# Tuning a minibinder against a Geodermatophilus ester cyclase

The target is an ester cyclase from Geodermatophilus, or possibly one domain of it. The site is a mostly helical surface near its N-terminus, mixing small hydrophobic side chains with charged ones.

Target sequence: MSEAVFRAHIEQIWNDQDPAGIERFIARTYRGHDPAEPETIVGVDGYKEHFRVLTTAFPDMRITIEETLGVADRVTARWFVEATHRGDFGGIPPTGVRVRVQGISVVRIASRQLVEEHGITDALGLMRQLGVVPGTVRPPSILV

Starting 77-residue minibinder: GYLEELKVYFKVYKDATPEEIKALLKELYEDAVKEGKAEEFLKDFKEALKGAEGAELIKKIMGEVMKEVAAEQAAAQ

The predicted pose of the binder on its target:
């Protein structure tokens, strides 16, 4: 169940860019966290704003889910986004660059809706591809 | 209703194995039964199945799911 809900919300909201999916799959109590995001995404309204920001910057974005693991009400997902930077993105004017950005999400599902999400998005990789951080910086591995 | 939600599930599961499809349908149907909405679910299932790729297989699997849930309910009584 949880894996199906996660896959369905990605497809309708992000890949089809159909905001009816937000009302369907996002709980009123939803909270989304990612260290790359300045603030917690709160509720349906917060999710809609998040959707607007990303689809403005990356109108052709498409998410591919590489794997999901579900246990009870929890889903872990590994994914990547392909997109072209064609709109304003947090004050970065459109660069025209095609990007590929990886991420991982851990999500709690209740009543066929996302209730809580903790994501890690490769924001450094994104900023390097957009040319706003030097591509020559190679930090040592911190893989644990 | 279940109609639009089922259309999304059928789209994302179009290449899934029969076992994956069965697990999905069983969980959905069990939830509908618990909520007293089994009739509504099956009506929407039949409608969503129109135009779905692999409709005959999905229909067969749903029949198996219904039998299993009915048997599980009888054993629990």
């Amino acid at each position: 169940m949880s894996e199906a809900v996660f896959r369905a919300h990605i497809e309708q909201i992000w890949n089809d860019q159909d905001p009816a999916g937000i009302e369907r799959f996002i709980a009123r109590t939803y909270r989304g966290h990612d260290p790359a995001e300045p603030e917690t995404i709160v509720g349906v309204d917060g999710y809609k704003e998040h959707f607007r920001v990303l689809t403005t910057a990356f109108p052709d974005m498409r998410i591919t889910i590489e794997e999901t693991l579900g246990v009870a009400d929890r889903v872990t997902a590994r994914w990547f986004v392909e997109a072209t930077h064609r709109g304003d993105f947090g004050g970065i004017p459109p660069t025209g660059v095609r990007v590929r950005v990886q991420g991982i999400s851990v999500v709690r599902i209740a009543s066929r809706q996302l209730v809580e999400e903790h994501g890690i998005t490769d924001a450094l990789g994104l900023m390097r591809q957009l040319g706003v951080v030097p591509g020559t910086v190679r930090p040592p591995s911190i893989l644990v | 209703g279940y109609l639009e939600e089922l259309k999304v599930y059928f789209k994302v599961y179009k290449d899934a194995t029969p076992e994956e499809i069965k697990a999905l349908l069983k969980e959905l149907y069990e939830d509908a039964v618990k909520e007293g909405k089994a009739e509504e679910f099956l009506k929407d299932f039949k409608e969503a199945l129109k135009g779905a790729e692999g409709a005959e297989l999905i229909k067969k699997i749903m029949g198996e799911v219904m039998k299993e849930v009915a048997a599980e309910q009888a054993a629990a009584q």

Every structure here, and every gain, loss or tie, is computed rather than measured. Each variant is built on and compared with the reference, the best design so far. Replacements are always in the binder, and target residues are labelled as such.

## 1. E4→Q, K11→R, V12→H

By our best estimate, does this variant strengthen, weaken or preserve binding? In the first helix, E4 grazes target R24, K11 forms salt bridges with target E11 and D16, and V12 rests against target R7 and E11.

Result: It weakens binding greatly, by this estimate. No reliable bound arrangement emerges. Histidine may fit poorly in valine's space, but any of the replacements could be responsible.

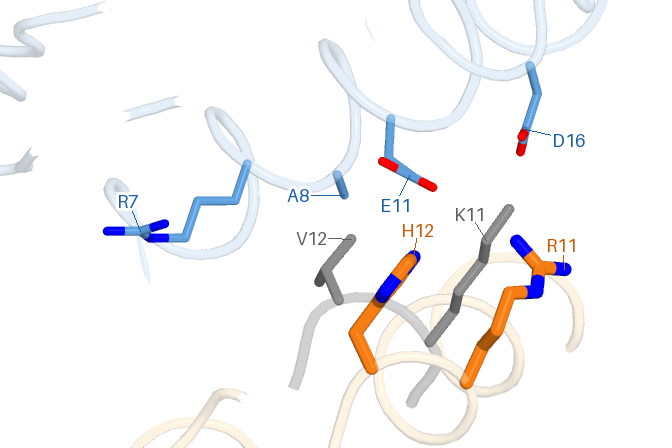
V12→H and K11→R overlaid on the earlier pose near target R7, A8, E11 and D16, with old side chains gray, new ones orange and target residues blue. Each close-up shows one of several predicted models, with close polar atoms joined by dashes; some don't hold up in repeat predictions, and the text doesn't count them.

## 2. E4→D, A16→V, L24→V

Does this variant enhance binding? E4 skims target R24, the loop residue A16 has no steady partner, and L24 in the second helix brushes target A4.

Result: Yes, predicted binding improves greatly, and this becomes the reference. D4 still skims target R24, V16 meets target E3 and A4, and V24 meets target M1. Elsewhere some contacts go, while Y9 gains target V5 and F25, and D15 gains target R7. The valines may help the binder settle more snugly, though neither is tested alone.

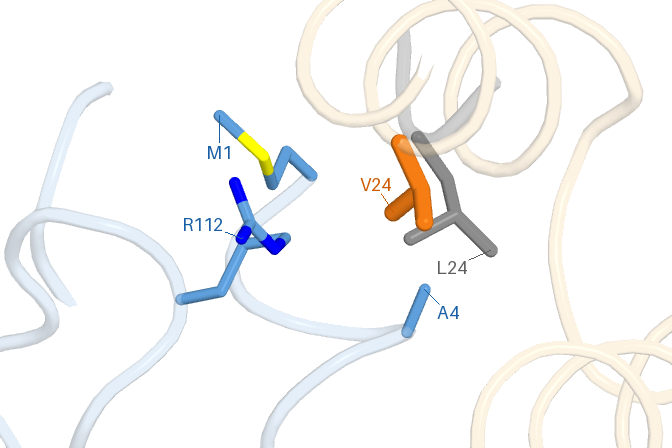
L24→V near target M1, A4 and R112, with the old binder overlaid on the new pose.

## 3. Y9→W, E20→F

Would these aromatics make the binder better? Y9 covers target A4, V5, A8 and F25. E20, in the second helix, hydrogen-bonds to the backbone of target residues 1 to 4.

Result: Probably not; it looks far worse, with no dependable pose. Phenylalanine's side chain cannot make those hydrogen bonds, and tryptophan may crowd the hydrophobic patch.

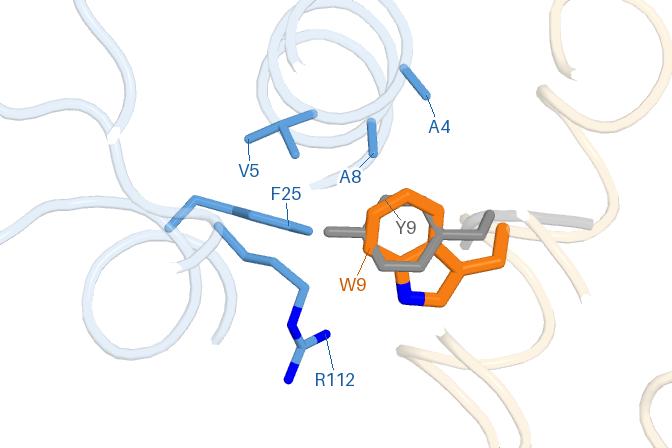
Y9→W beside target A4, V5, A8, F25 and R112.

## 4. V8→I, E20→L, I21→M

Is this variant likely to be stickier? V8 sits against target A8, Q12 and F25, E20 holds the target's N-terminal backbone, and I21 has no steady contact.

Result: No, likely far less sticky. L20 touches target E3 but makes no hydrogen bonds, I8 and Y9 both lose target F25, and M21 stays out of contact. Backbone NH groups at a helix's start welcome a carboxylate, so losing E20 plausibly matters.

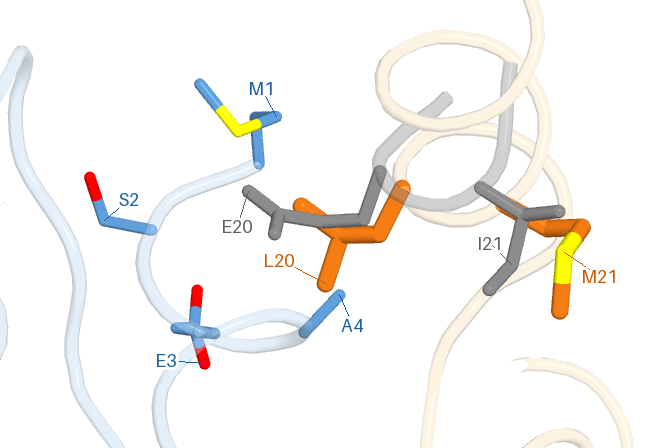
E20→L and I21→M near target M1, S2, E3 and A4.

## 5. D4→E, E5→Q, D31→Y

Is this set favourable or unfavourable for binding? D4 lies at the edge of target R24. E5 forms salt bridges with target R24 and R112, and D31 also pairs with that R112.

Result: Strongly unfavourable, as modelled. The binder finds no convincing placement, probably because two acids facing the target's arginines become neutral.

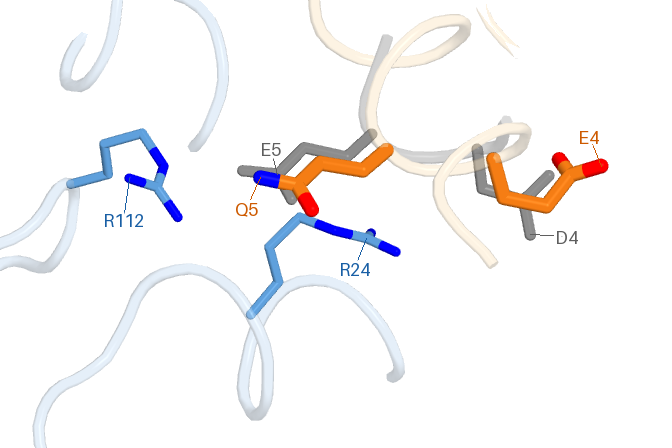
E5→Q and D4→E overlaid on the earlier pose near target R24 and R112.

## 6. E5→G, E27→Q, L28→G

Do these replacements strengthen, weaken or preserve binding? E5 and E27 both form salt bridges with target R112, and L28 leans against it.

Result: They weaken it sharply, by this estimate, leaving the pose uncertain. Target R112 loses two charged partners and a hydrophobic neighbour, and the glycines may also loosen the binder's helices.

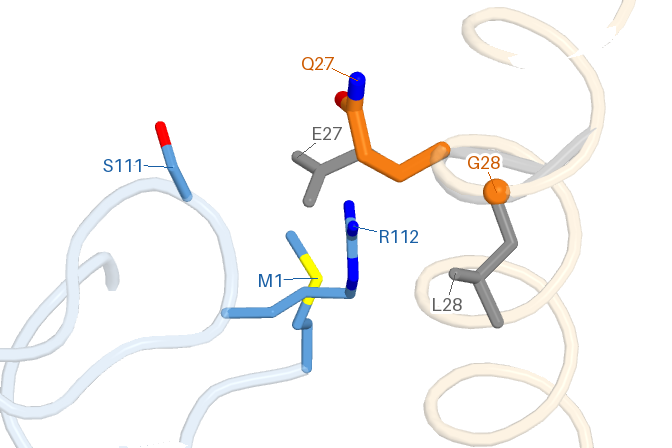
E27→Q and L28→G overlaid on the earlier pose near target M1, S111 and R112.

## 7. E27→D, E35→A

Does this pair enhance binding? E27 touches target M1 and pairs with target R112. E35, farther along the second helix, has no steady partner.

Result: Yes, it enhances predicted binding and becomes the reference. D27 keeps the same contacts, A35 makes none, and Y9 loses target A4. The shorter acid may hold the salt bridge with less flexibility, but the contacts don't explain the gain.

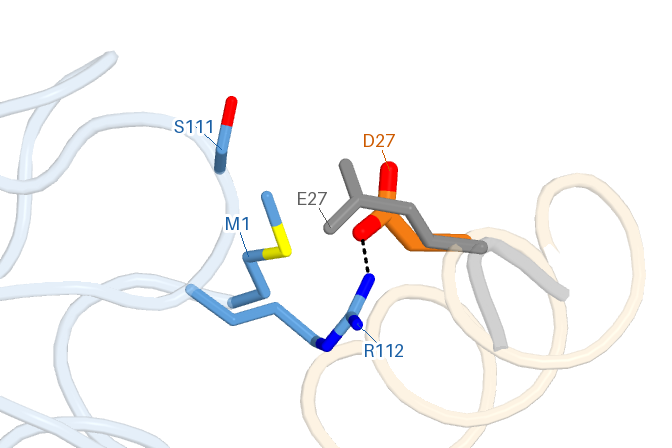
E27→D beside target M1, S111 and R112.

## 8. E20→D, A23→R, V24→G

Would this variant make the binder better? E20 hydrogen-bonds along the target's first four residues, while A23 and V24 cradle target M1.

Result: Probably not; it looks worse. D20 bonds only to the backbone of target M1, and R23 and G24 hardly reach that residue. Aspartate seems too short here, and the methionine loses much of its hydrophobic support.

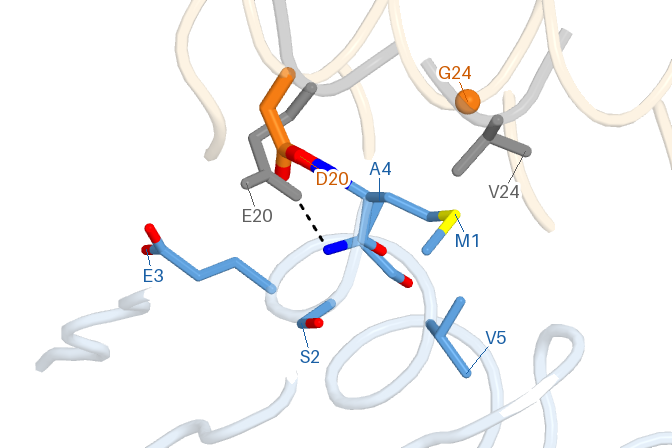
E20→D and V24→G near target M1, S2, E3, A4 and V5.

## 9. Y13→F, K46→E, G54→Q

Are these replacements likely to make the binder stickier? Y13 is in the first helix, K46 in the third and G54 in a loop. None steadily touches the target.

Result: Yes, likely stickier, and this becomes the reference. The new residues also stay clear of the target, and K11 loses its salt bridge with target E11. Contacts offer no explanation, though an effect on the binder's own fold is possible.

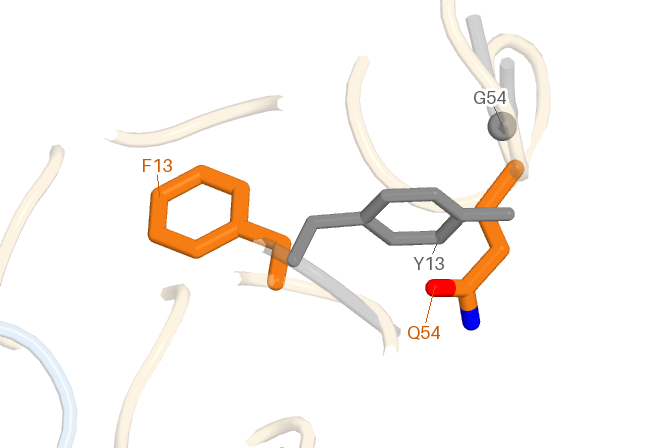
Y13→F and G54→Q, with no target residue close enough to draw.

## 10. V8→S, D31→G

Is this pair favourable or unfavourable? V8 nestles against target A8, Q12 and F25, and D31 forms a salt bridge with target R112.

Result: Unfavourable for predicted binding. S8 only grazes its target neighbours, and G31 makes no steady contact. Reduced hydrophobic cover and the missing salt bridge could each contribute.

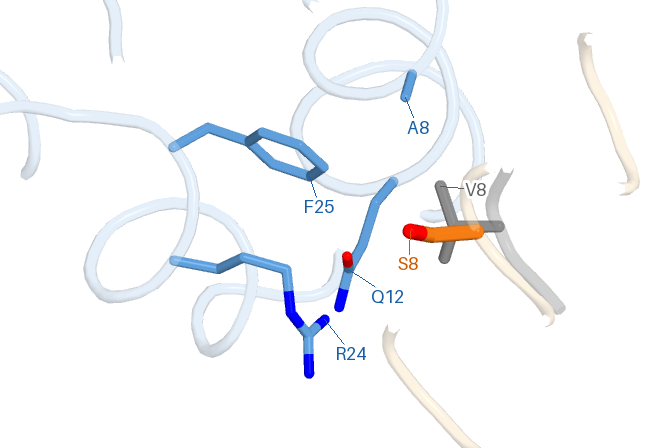
V8→S among target A8, Q12, R24 and F25.

## 11. V8→Y, K11→Y

Do two tyrosines strengthen, weaken or preserve binding? V8 contacts target A8, Q12 and F25, while K11 touches target E11 and pairs with target D16.

Result: They roughly preserve it, by this estimate, and the reference stays. Y8 lies against target E11, Q12 and D16, hydrogen-bonding to the last, while Y11 still touches target E11. These contacts may offset the loss of the salt bridge and of packing against target F25.

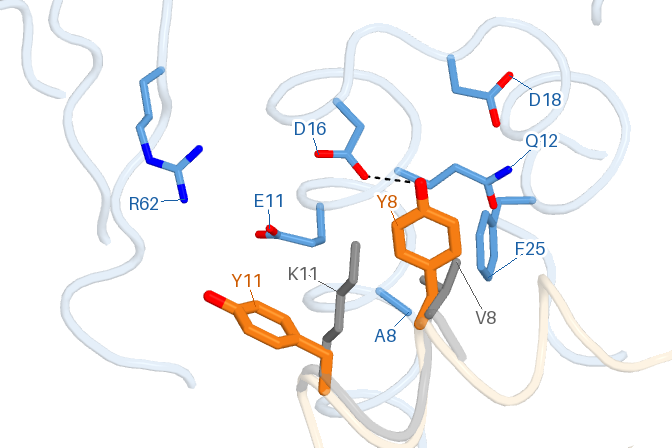
V8→Y and K11→Y near target A8, E11, Q12, D16 and F25.

## 12. E5→D, D15→N, V24→D

Does this variant enhance binding? E5 pairs with target R112, D15 rests on target R7, and V24 on target M1.

Result: No, it greatly reduces predicted binding. D5 pairs with target R24 instead, and N15 stays on target R7. D24 gains a backbone hydrogen bond to target M1, but A23 loses that residue and Y9 loses target A8 and F25. A shorter reach at 5 and a charge beside the methionine may pull the interface out of register.

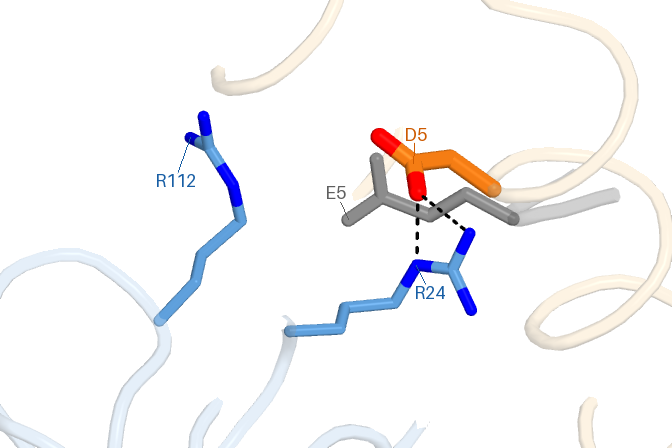
E5→D near target R24 and R112.

## 13. E5→K, E20→Q, A23→F

Would these replacements make the binder better? E5 pairs with target R112, and A23 touches target M1. E20 bonds to the backbone of target M1, E3 and A4, despite the nearby negative charge of that E3.

Result: Probably not; it looks much worse. K5 puts a positive charge near target R112, Q20 bonds only to target E3, and F23 still touches target M1. Repulsion and lost backbone bonds probably outweigh any relief from neutralising position 20.

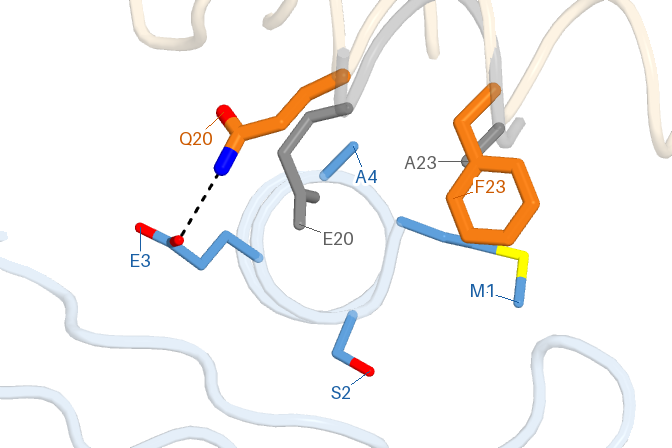
E20→Q and A23→F near target M1, S2, E3 and A4.

## 14. E5→D, Y9→D, D31→R

Is this variant likely to be stickier? E5 and D31 both pair with target R112, and Y9 covers target V5, A8 and F25.

Result: No, likely far less sticky, and no trustworthy pose appears. An acid facing a hydrophobic patch and an arginine facing another arginine are both plausible causes.

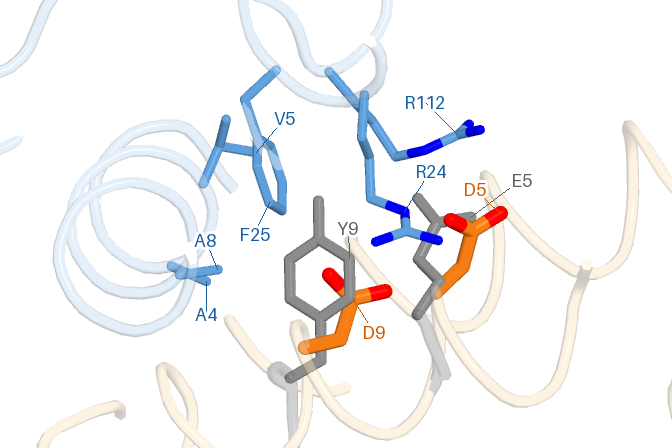
Y9→D and E5→D overlaid on the earlier pose near target V5, A8, R24, F25 and R112.

## 15. E5→D, Y9→M, V12→D

Is this combination favourable or unfavourable? Along the first helix, E5 meets target R24 and R112, Y9 meets target V5, A8 and F25, and V12 meets target R7, A8 and E11.

Result: Highly unfavourable in the prediction, with no settled placement. Methionine may not replace the ring's broad surface, and D12 could be repelled by target E11.

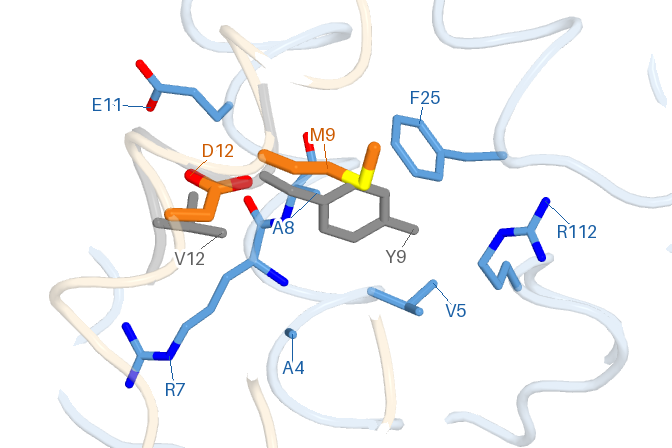
Y9→M and V12→D overlaid on the earlier pose near target V5, R7, A8, E11 and F25.

## 16. E5→W, A23→Y, D27→L

Do these bulkier residues strengthen, weaken or preserve binding? E5 and D27 form salt bridges with target R112, and A23 and D27 touch target M1.

Result: They weaken it severely, by this estimate. The pose is unresolved, perhaps because two salt bridges become impossible and the large rings need extra room.

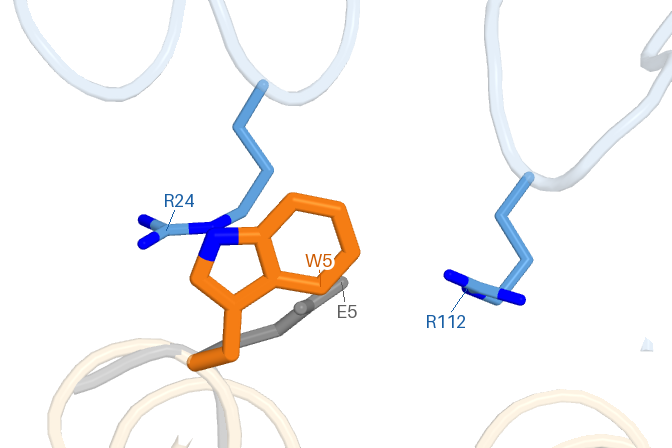
E5→W overlaid on the earlier pose near target R24 and R112.

## 17. E5→L, Y9→L, Q54→M

Does this variant enhance binding? E5 pairs with target R112, Y9 spans target V5, A8 and F25, and Q54 is away from the interface.

Result: No, it reduces predicted binding. L5 lies against target R24 and F25, L9 only skims target A4 and A8, and M54 makes no steady contact. The new packing at 5 apparently cannot repay the lost salt bridge and ring.

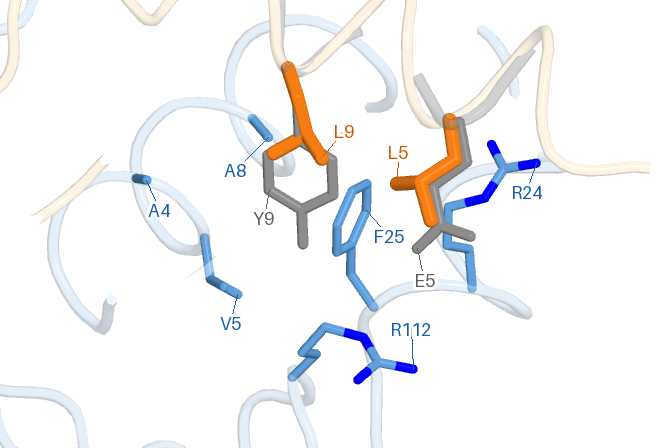
Y9→L and E5→L near target A4, V5, A8, R24, F25 and R112.

## What this target wants

The best design is variant 9, which carries E4→D, Y13→F, A16→V, L24→V, E27→D, E35→A, K46→E and G54→Q. Its predicted binding is far better than the start's, and its interface is modelled with confidence.

Final sequence: GYLDELKVYFKVFKDVTPEEIKAVLKDLYEDAVKAGKAEEFLKDFEEALKGAEQAELIKKIMGEVMKEVAAEQAAAQ

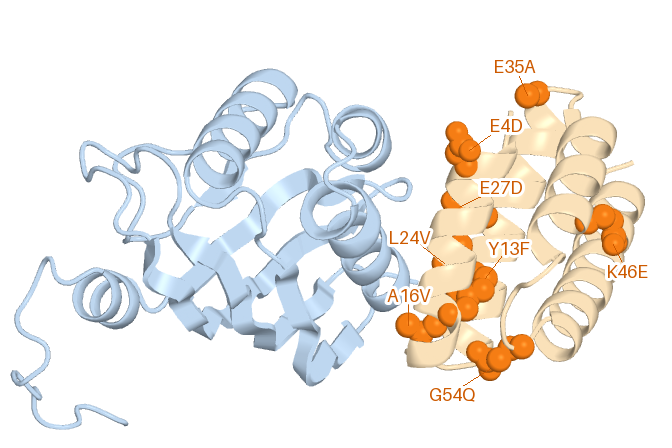
The final complex, with the target pale blue, the binder pale orange and side chains that differ from the start as orange spheres.

Replacements always came in groups, so preferences at single positions are inferences. The predictions favour acids around target R112: glutamate at binder position 5 and aspartates at 27 and 31, with L28 alongside. They also favour glutamate at 20, long enough to hydrogen-bond with several of the target's N-terminal backbone groups.

For packing, they favour tyrosine at 9 over target V5, A8 and F25, valines at 12 and 16 along the target's first helix, and compact A23 and V24 against target M1. Binder positions 8 and 11 allow some choice, since valine with lysine fares about as well as two tyrosines.

The changes to avoid, by these predictions, are neutralising or reversing the acids facing target R112, shortening E5 or E20, replacing Y9, and putting charge or glycine into the hydrophobic contacts.